# Replacements in an antibody Fv modelled against an addiction module antidote protein

The starting design was an antibody Fv that sat against a largely helical surface of an addiction module antidote protein from Gammaproteobacteria. Binding was never measured; all structures and outcomes described here were computed predictions.

Target: MTIRNVRHTHTEMLKDLNVAAEYLNEALEGDDPAVVLMALRNIAEAQEDGISGLAERASLGRESMYKMLSSSGNPKLSSFVKLMHGLGLKIQVQPDAAHASR

Starting design: VH: QVQLVQSGAEVKKPGSSVKVSCKASGGTLDGYAVSWVRQAPGQGLEYLGYIDPNYDYIRYNQKFKGRVTITADKSTSTAYMELSSLRSEDTAVYYCARHPLASLFAFVDYYWGQGTMVTVSS VL: DVVMTQSPLSLPVTLGQPASISCRSSQSLVRRDGNSPLYWFQQRPGQSPRRLIYKASNRDSGVPDRFSGSGSGTDFTLKISRVEAEDVGVYYCMQYKNQRWTFGQGTKLEIK

Computed backbone of the complex, before any changes:
């Protein structure tokens, strides 16, 4: 499938795990946690096995997954870590270059 | 191919509300955000906020929080912006724009509506 | 609360000559991937804005190669190598850090 012949959707591009990682990293770099939840929801919706399959892989309840990924969700840290592992993503921190230049 | 068609010009009295529509023709809002921008006569561009209609994620410029309401109807590919408690300084052309929310996808074209003139006068 | 400052605000240019517009942000726009979420828009008289440049230096589809963007961090430049009659309009820089749009004041380009 080529970009010129098929209109790319946000969802189709997020099926690539490297794209999904960069997408989530952009959200995490911002100052709005709800943007992180929206990014995770978009990634979860893009999963080949859907949100239900992701919930199973992450060892999370299906209803819990839908609730924590809602626009008003507030996931526990443990749930966030499980979700990262279920997606096949690793959490890594780095010094903030903007802080160093202050 | 994609066109964002906005509703027509409006003349409003102070204290009233206006609701501007923005319909995507020849395309979809699926996978995109819709942002709203205004431009007072002879002035620059001012950001109002956005909606991601796929998951009803909405954020406002804090200057307008409490007066602006942004909504969308994904089934009709139409976004809406409502501004309440209108004042004379709200006289402006209001634009909608469809774009990917993440800058990672910034290579995707941005589409702008034709603008909607809103005049607030007594 | 990123403030974008453009200069000049008025730019009379002789047809066929180069033009340069500066944009400065109050905060660094550099992201972890090295890119700056800094965009340039053109607004021709009576028209909606049109994006020219994304991520500081990438031309949008259909934008002539006489337009180029450069810069990183806090200082950015839009250059037009040879101004043509259709380039008349107002040019805006915009930052997109934290999913918030902030525009510069605009630079009005005119043929003198």
């Amino acid at each position: 499938m080529t970009i010129r012949n098929v209109r790319h959707t946000h969802t189709e591009m997020l099926k690539d795990l490297n794209v999904a990682a960069e997408y989530l990293n952009e959200a995490l770099e911002g100052d709005d946690p709800a943007v992180v939840l929206m990014a995770l929801r978009n990634i979860a919706e893009a999963q080949e096995d859907g949100i239900s399959g992701l919930a199973e892989r992450a060892s999370l309840g299906r209803e819990s997954m839908y609730k924590m990924l809602s626009s008003s969700g507030n996931p526990k840290l443990s749930s966030f870590v499980k979700l990262m592992h279920g997606l096949g993503l690793k959490i890594q921190v780095q010094p903030d270059a903007a802080h160093a230049s202050r | 191919q994609v066109q964002l068609v906005q509703s027509g010009a409006e003349v409003k009295k102070p204290g009233s509300s206006v609701k501007v529509s923005c319909k995507a023709s020849g395309g979809t809002l699926d996978g995109y955000a819709v942002s709203w921008v205004r431009q007072a006569p002879g002035q620059g561009l001012e950001y109002l906020g956005y909606i991601d209609p796929n998951y009803d994620y909405i954020r406002y410029n804090q200057k307008f929080k409490g007066r602006v309401t942004i909504t969308a109807d994904k089934s009709t590919s139409t976004a809406y912006m409502e501004l309440s408690s209108l004042r004379s300084e709200d006289t402006a052309v209001y634009y909608c724009a469809r774009h990917p929310l993440a800058s990672l996808f910034a290579f995707v074209d941005y589409y702008w509506g034709q603008g909607t003139m809103v005049t607030v006068s007594s | 609360d990123v403030v974008m400052t453009q200069s000049p605000l008025s730019l009379p240019v002789t047809l066929g000559q180069p033009a340069s517009i500066s944009c400065r942000s109050s905060q660094s726009l550099v992201r972890r991937d090295g890119n700056s979420p800094l965009y340039w828009f053109q607004q021709r008289p009576g028209q909606s804005p049109r994006r020219l440049i994304y991520k500081a230096s990438n031309r949008d589809s259909g934008v002539p190669d006489r337009f180029s963007g450069s810069g990183s961090g806090t200082d950015f430049t839009l250059k037009i190598s040879r101004v043509e009659a259709e380039d008349v309009g107002v040019y805006y820089c915009m930052q997109y850090k934290n999913q918030r749009w902030t525009f510069g004041q605009g630079t009005k380009l005119e043929i003198k």

Binder residues carry the prefix H: (heavy chain) or L: (light chain), and target residues carry none. Numbering is sequential along each chain and follows no antibody scheme.

In CDR-H3, H:Phe105 lay among His10, Met13, Leu14, Val19 and Tyr23, while H:Ser103 and H:Leu104 hydrogen-bonded to Glu26. CDR-H2 covered Ala34, Met38 and Arg41 and formed a salt bridge with Asp32. Two CDR-L1 arginines paired with Glu22 and Glu29, and CDR-L3 met Asp31 and Val35. Each mutant was built on the running best and compared with it.

(1) With H:p.Tyr32Trp/H:p.Tyr55Asp, the binder was predicted to hold the target less firmly. In CDR-H1, H:Trp32 reached Val6, where tyrosine had made no consistent contact. In CDR-H2, H:Asp55 lay against Met38, whereas the old ring had rested on Arg41. The binder also shifted, and H:Arg59 gained a salt bridge with Asp31. The loss could not be assigned to either replacement alone.

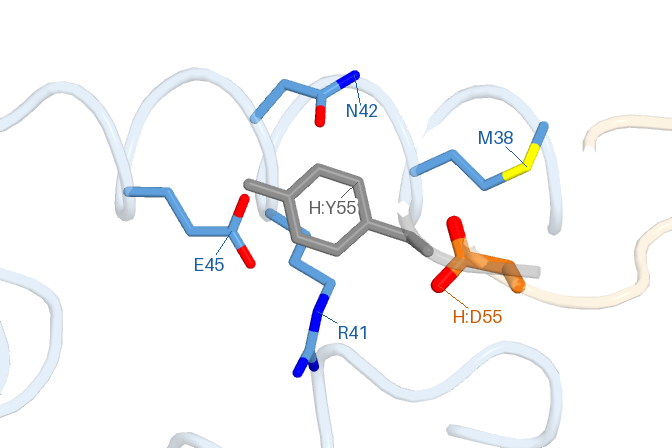
H:p.Tyr55Asp, with the old side chain in gray, the new one in orange, and target Met38, Arg41, Asn42 and Glu45 in blue. Dashes in these pictures mark polar contacts in a single prediction; the text follows the consensus of the predictions, so the two can differ.

(2) Introduced into CDR-H3, H:p.Phe105Lys was a severe setback for predicted binding. Phenylalanine had occupied the mostly nonpolar patch around Met13, Leu14, Val19 and Tyr23, and the mutant could not be placed reliably on the target. Burying a charge there in place of a ring would probably be costly.

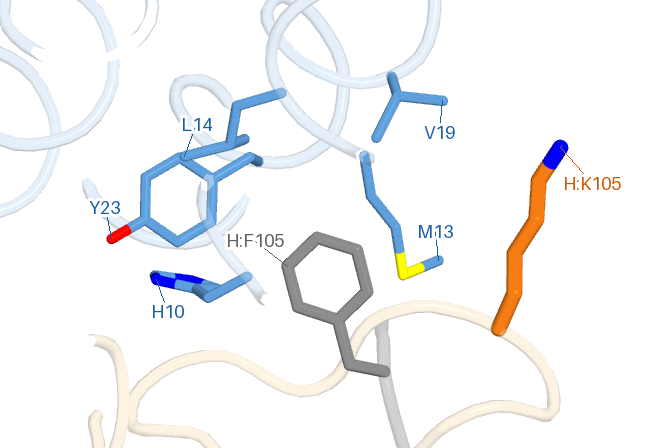
H:p.Phe105Lys laid onto the earlier design's pose, with target His10, Met13, Leu14, Val19 and Tyr23.

(3) When H:p.Ser103Asn/H:p.Phe105Ile was present, the binder's modelled hold loosened greatly. Serine had hydrogen-bonded twice to Glu26, close to the patch covered by phenylalanine. No dependable arrangement emerged for the mutant, so its contacts were unknown. Isoleucine may have been a poor substitute for a flat ring, but asparagine could also have been responsible.

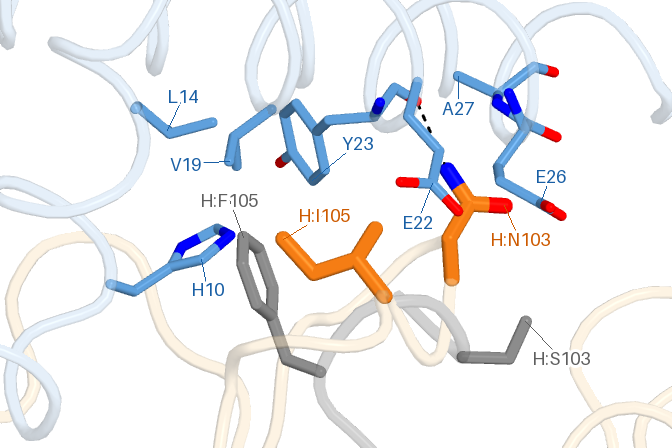
H:p.Ser103Asn/H:p.Phe105Ile near target His10, Leu14, Tyr23 and Glu26.

(4) With H:p.Phe105Tyr, the binder was expected to hold the target far less firmly. Only a hydroxyl had been added to the ring facing His10, Met13 and Leu14, yet the binder's position became uncertain. This suggested that the patch lacked room, or a hydrogen-bond partner, for a polar tip.

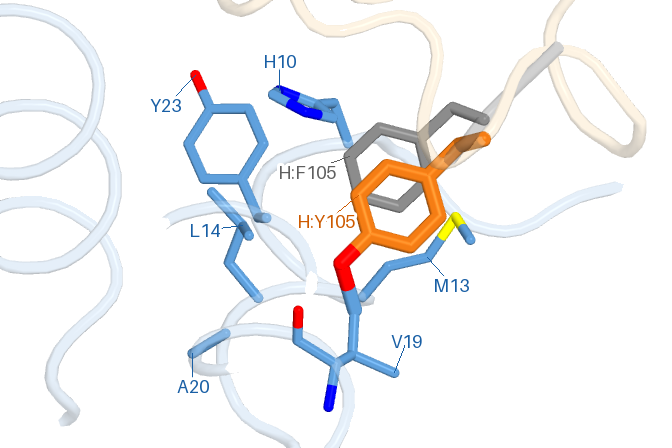
H:p.Phe105Tyr among target His10, Met13, Leu14, Val19, Ala20 and Tyr23.

(5) In CDR-H2, H:p.Tyr57Asn was a setback for computed binding. Tyrosine had lain against Ala34, Met38 and Ser71, and the mutant gave no trustworthy placement. A short polar amide presumably covered the alanine and methionine poorly. The starting design remained the running best.

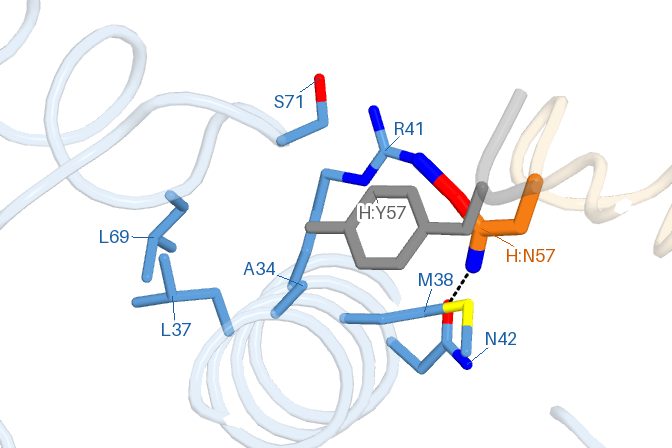
H:p.Tyr57Asn near target Ala34, Leu37, Met38 and Ser71.

(6) Once H:p.Ala102Phe was present, the binder's predicted hold tightened. At this CDR-H3 position alanine had touched only Tyr23, whereas phenylalanine also reached Glu26, Ala27, Val35 and Ala39. The ring apparently filled a largely nonpolar space between helices, outweighing the lost packing of L:Asn98 against Asp31 and of L:Gln99 against Val35. This mutant became the running best.

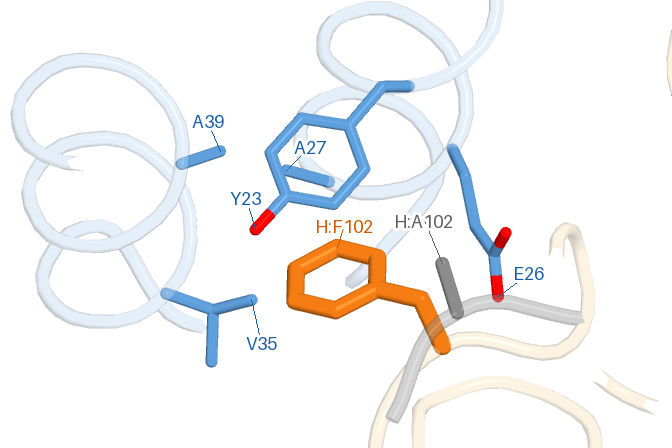
H:p.Ala102Phe with target Tyr23, Glu26, Ala27, Val35 and Ala39.

(7) With H:p.Tyr57Ile, the modelled binder held the target more firmly. In the running best, tyrosine had hydrogen-bonded to Asp32 and contacted Ala34, Val35 and Met38. Isoleucine kept only the three nonpolar partners, which a compact hydrocarbon probably suited better than tyrosine or asparagine did. Hydrogen bonds appeared from H:Asn54 to Arg7 and from L:Gln99 to the Glu26 backbone, while L:Arg32 lost its bond to Glu29 and L:Arg100 its salt bridge with Asp31. The replacement was carried forward.

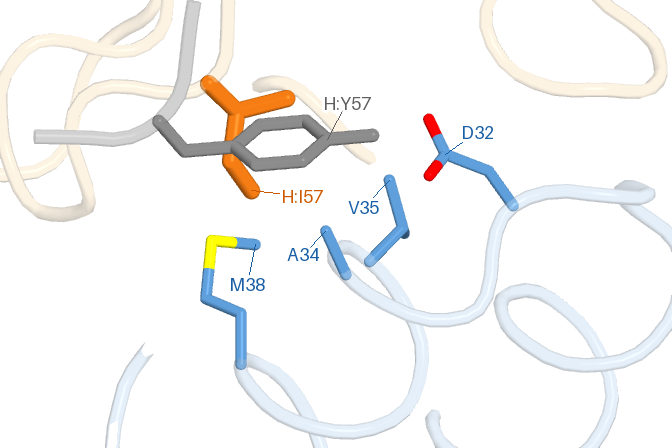
H:p.Tyr57Ile beside target Asp32, Ala34, Val35 and Met38.

(8) Placed in CDR-H3, H:p.Val108Tyr was a neutral change for predicted binding. Valine had only grazed Ile3 and Val6; tyrosine lay against Val6 and Thr9 and hydrogen-bonded to the latter. H:Tyr55 meanwhile lost its packing against Arg41, which may have offset the gain. Valine was retained.

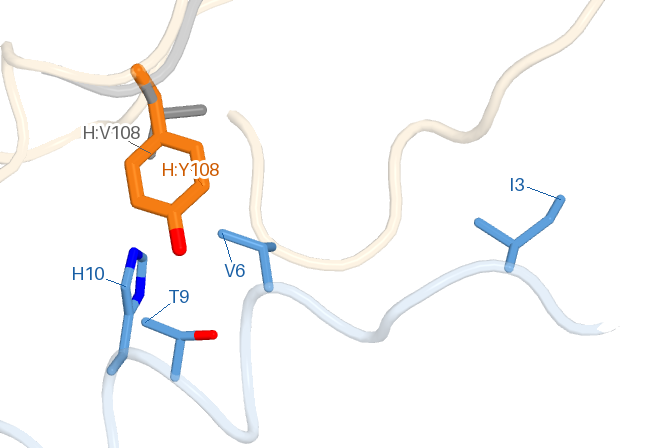
H:p.Val108Tyr with target Ile3, Val6, Thr9 and His10.

(9) When L:p.Asp33Ser/L:p.Tyr96Asn was present, the computed hold on the target tightened. In CDR-L1, aspartate had placed a negative charge beside Glu22, and serine offered a hydrogen bond instead. In CDR-L3, tyrosine had lacked a stable contact and asparagine only brushed Glu26, while nearby L:Asn98 gained contact with Glu29. Relief of charge repulsion was the likelier explanation, although neither replacement was tested alone. Both entered the running best.

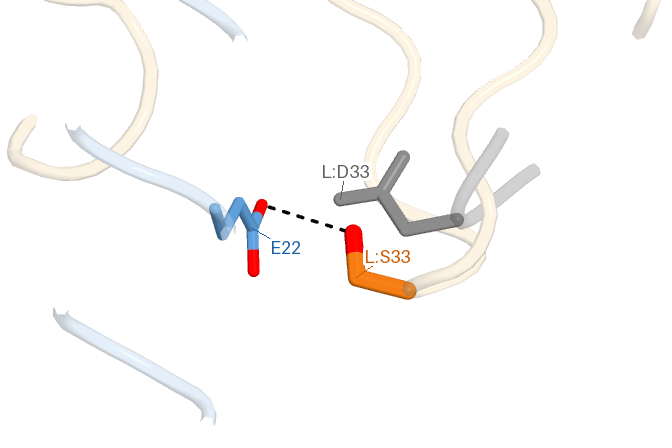
L:p.Asp33Ser beside target Glu22.

(10) With L:p.Asn98Gln, the binder was predicted to hold the target about as firmly. Asparagine had rested on Glu29, and the longer amide hydrogen-bonded to that residue's backbone and touched Gly30. Other changes appeared to balance, including a new salt bridge from L:Arg31 to Glu29 and a lost hydrogen bond from L:Arg100 to the Gly30 backbone. The replacement was not kept.

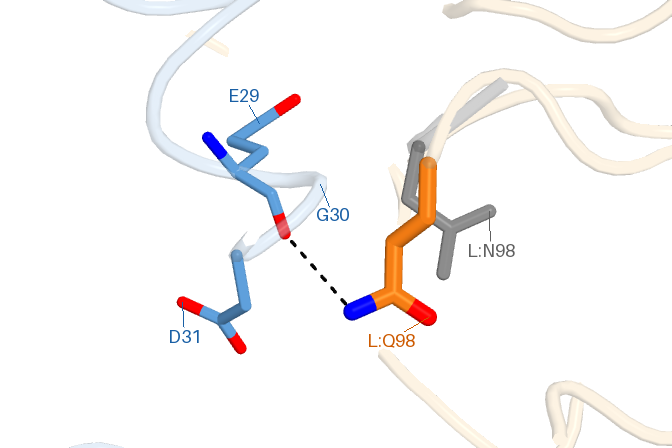
L:p.Asn98Gln with target Glu29, Gly30 and Asp31.

(11) At the same CDR-L3 position, L:p.Asn98Thr was neutral for modelled binding. Threonine kept the contact with Glu29 and added Gly30, but L:Arg100 again lost its hydrogen bond to Gly30. The exchange seemed roughly even, and asparagine stayed.

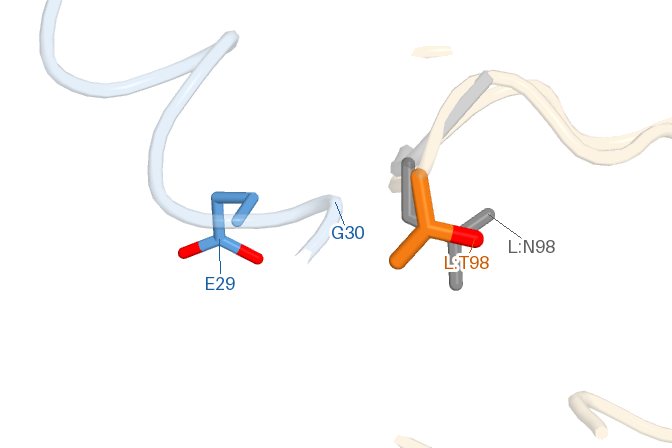
L:p.Asn98Thr beside target Glu29 and Gly30.

(12) With L:p.Ser33Leu in place, the predicted hold was essentially unchanged. Leucine spread over Asn18, Val19 and Glu22, and a backbone hydrogen bond to Glu22 took the place of serine's bond. Since a small polar and a larger nonpolar residue fared alike, avoiding negative charge may have mattered more here than adding contact. Serine was retained.

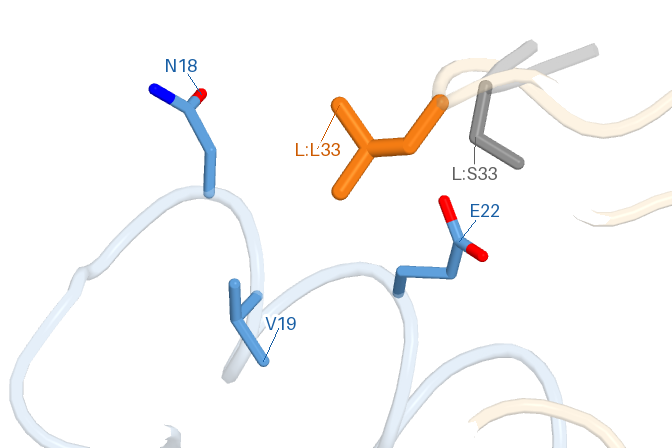
L:p.Ser33Leu with target Asn18, Val19 and Glu22.

(13) With H:p.Asn54Asp/H:p.Leu104Ile, the binder was expected to hold the target about as firmly as before. In CDR-H2, the hydrogen bond to Arg7 became a salt bridge. In CDR-H3, isoleucine preserved leucine's packing against Glu22 and Tyr23 and its backbone bond to Glu26, and also reached Val19. The contacts did not explain the lack of benefit, and neither replacement was kept.

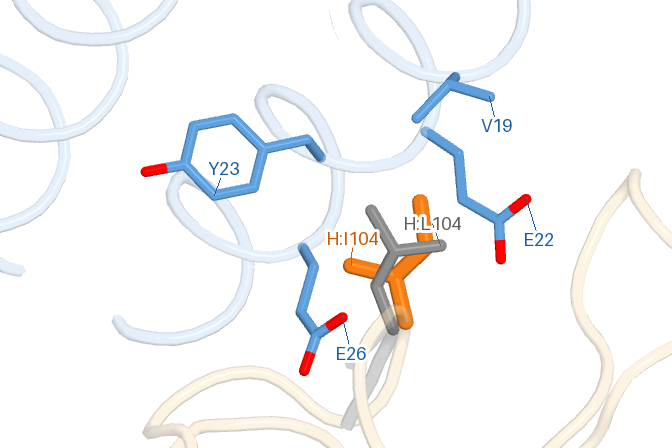
H:p.Leu104Ile near target Val19, Glu22, Tyr23 and Glu26.

(14) Introduced into the running best, H:p.Phe102Val was a setback for predicted binding. Valine still met Tyr23 and Glu26 but fell short of Ala27, Val35 and Met38, and L:Gln99 lost its hydrogen bond to the Glu26 backbone. Like alanine, it seemed too small to span this space, and phenylalanine remained.

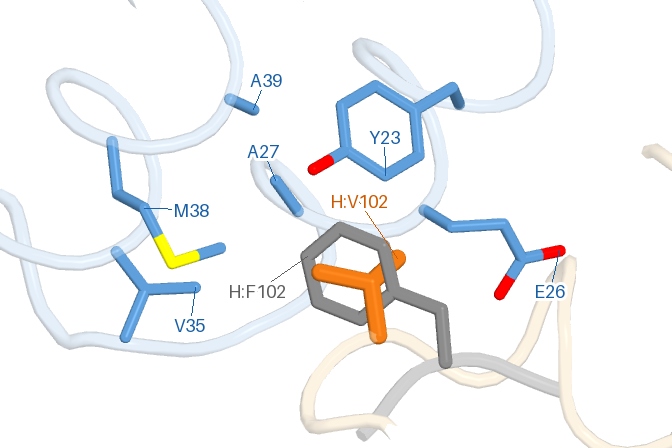
H:p.Phe102Val among target Tyr23, Glu26, Ala27, Val35 and Met38.

(15) When L:p.Asn98Lys was present, the modelled hold stayed much the same. Lysine exchanged the contact with Glu29 for one with Gly30 and a salt bridge with Asp31. As with glutamine and threonine, the bond from L:Arg100 to Gly30 disappeared, perhaps cancelling any gain. The running best was unchanged.

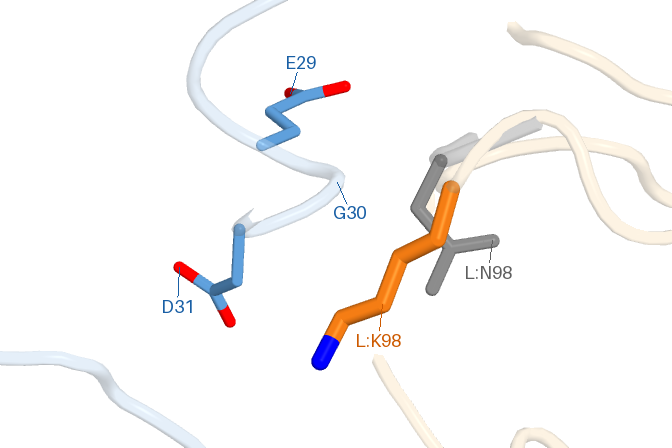
L:p.Asn98Lys with target Glu29, Gly30 and Asp31.

(16) With H:p.Leu104Asp, the binder was computed to hold the target less firmly. Leucine's packing against Glu22 and Tyr23 and its backbone bond to Glu26 were lost, and a carboxylate now sat close to both glutamates. Repulsion and reduced nonpolar contact probably both contributed. Leucine was retained.

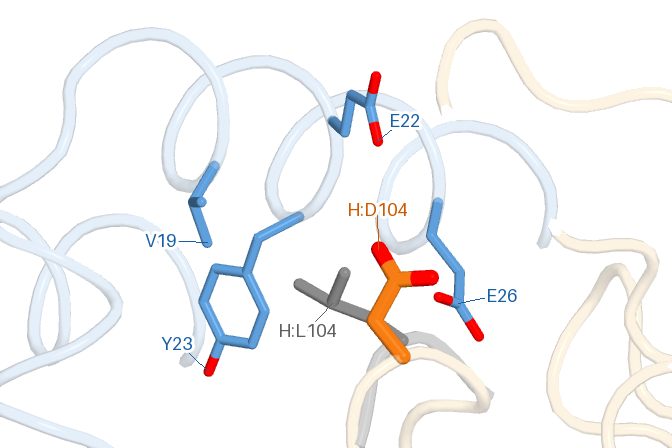
H:p.Leu104Asp near target Val19, Glu22, Tyr23 and Glu26.

(17) In CDR-H2, H:p.Tyr55Trp/H:p.Ile57Tyr was a setback for modelled binding. H:Trp55 stayed on Met38 and Arg41 and reached Leu69 and Ser70, but lacked tyrosine's hydrogen bonds to Arg7 and Asn42. H:Tyr57 regained its bond to Asp32. Because that reversal undid the favorable replacement in mutant 7, tryptophan's share of the loss was unclear. Neither was carried forward.

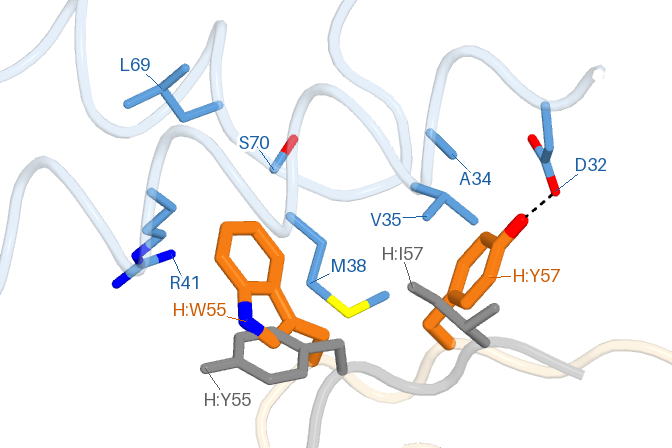
H:p.Tyr55Trp/H:p.Ile57Tyr with target Asp32, Ala34, Met38, Arg41, Leu69 and Ser70.

(18) When H:p.Asp52Ile/H:p.Phe105His was present, the predicted hold loosened sharply. In CDR-H2, isoleucine settled against Met38, which aspartate had scarcely reached. Histidine maintained none of phenylalanine's contacts with His10, Met13 and Tyr23. The binder shifted, and H:Asp30 and H:Asn54 lost their bonds to Arg7. Harm from the more polar ring would fit mutants 2 and 4, although a contribution from isoleucine could not be excluded. The pair was not kept.

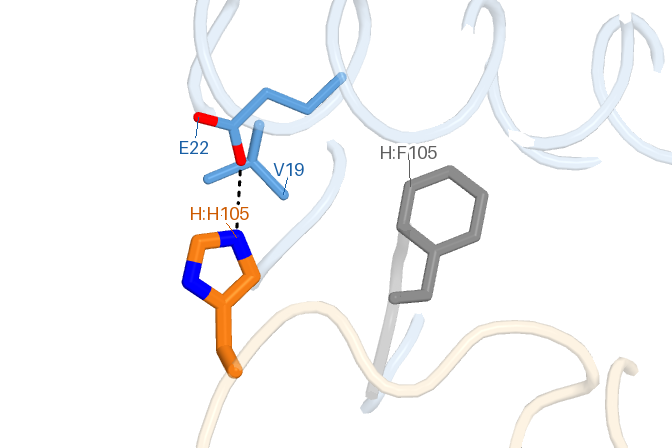
H:p.Phe105His, with the old binder laid onto the new pose, near target Val19 and Glu22.

The overall best was mutant 9, which carried H:p.Tyr57Ile/H:p.Ala102Phe/L:p.Asp33Ser/L:p.Tyr96Asn and was predicted to bind far better than the starting design.

Final design: VH: QVQLVQSGAEVKKPGSSVKVSCKASGGTLDGYAVSWVRQAPGQGLEYLGYIDPNYDIIRYNQKFKGRVTITADKSTSTAYMELSSLRSEDTAVYYCARHPLFSLFAFVDYYWGQGTMVTVSS VL: DVVMTQSPLSLPVTLGQPASISCRSSQSLVRRSGNSPLYWFQQRPGQSPRRLIYKASNRDSGVPDRFSGSGSGTDFTLKISRVEAEDVGVYYCMQNKNQRWTFGQGTKLEIK

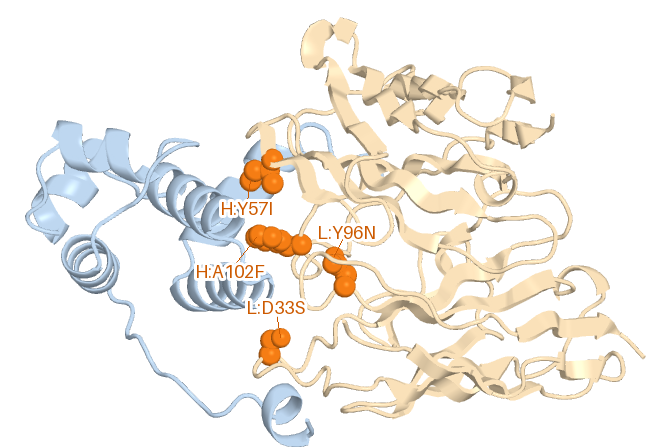
The whole final complex, with the target in pale blue, the binder in pale orange, and side chains that differ from the start as orange spheres.

The predictions favored a nonpolar core built on CDR-H3 and CDR-H2. It comprised H:Phe105 against His10, Met13 and Tyr23; the large ring of H:Phe102 spanning from Tyr23 to Val35 and Met38; an aliphatic residue such as H:Leu104 beside Tyr23; and the compact H:Ile57 on Ala34, Val35 and Met38. Every mutant lacking H:Phe105 fared far worse, even the one carrying only tyrosine in its place.

Around this core, the favored design met the target's acidic residues with neutral or positive partners: L:Ser33 at Glu22, H:Ser103 and L:Arg31 at Glu26, and H:Arg59 at Asp32. H:Tyr55 hydrogen-bonded to Arg7 and Asn42, although its importance was never isolated. Replacing L:Asn98 or H:Val108 brought new contacts without predicted benefit. The predictions argued against negative charge near Glu22 and Glu26, small side chains in place of H:Phe102, and polar groups in place of H:Phe105 or H:Ile57.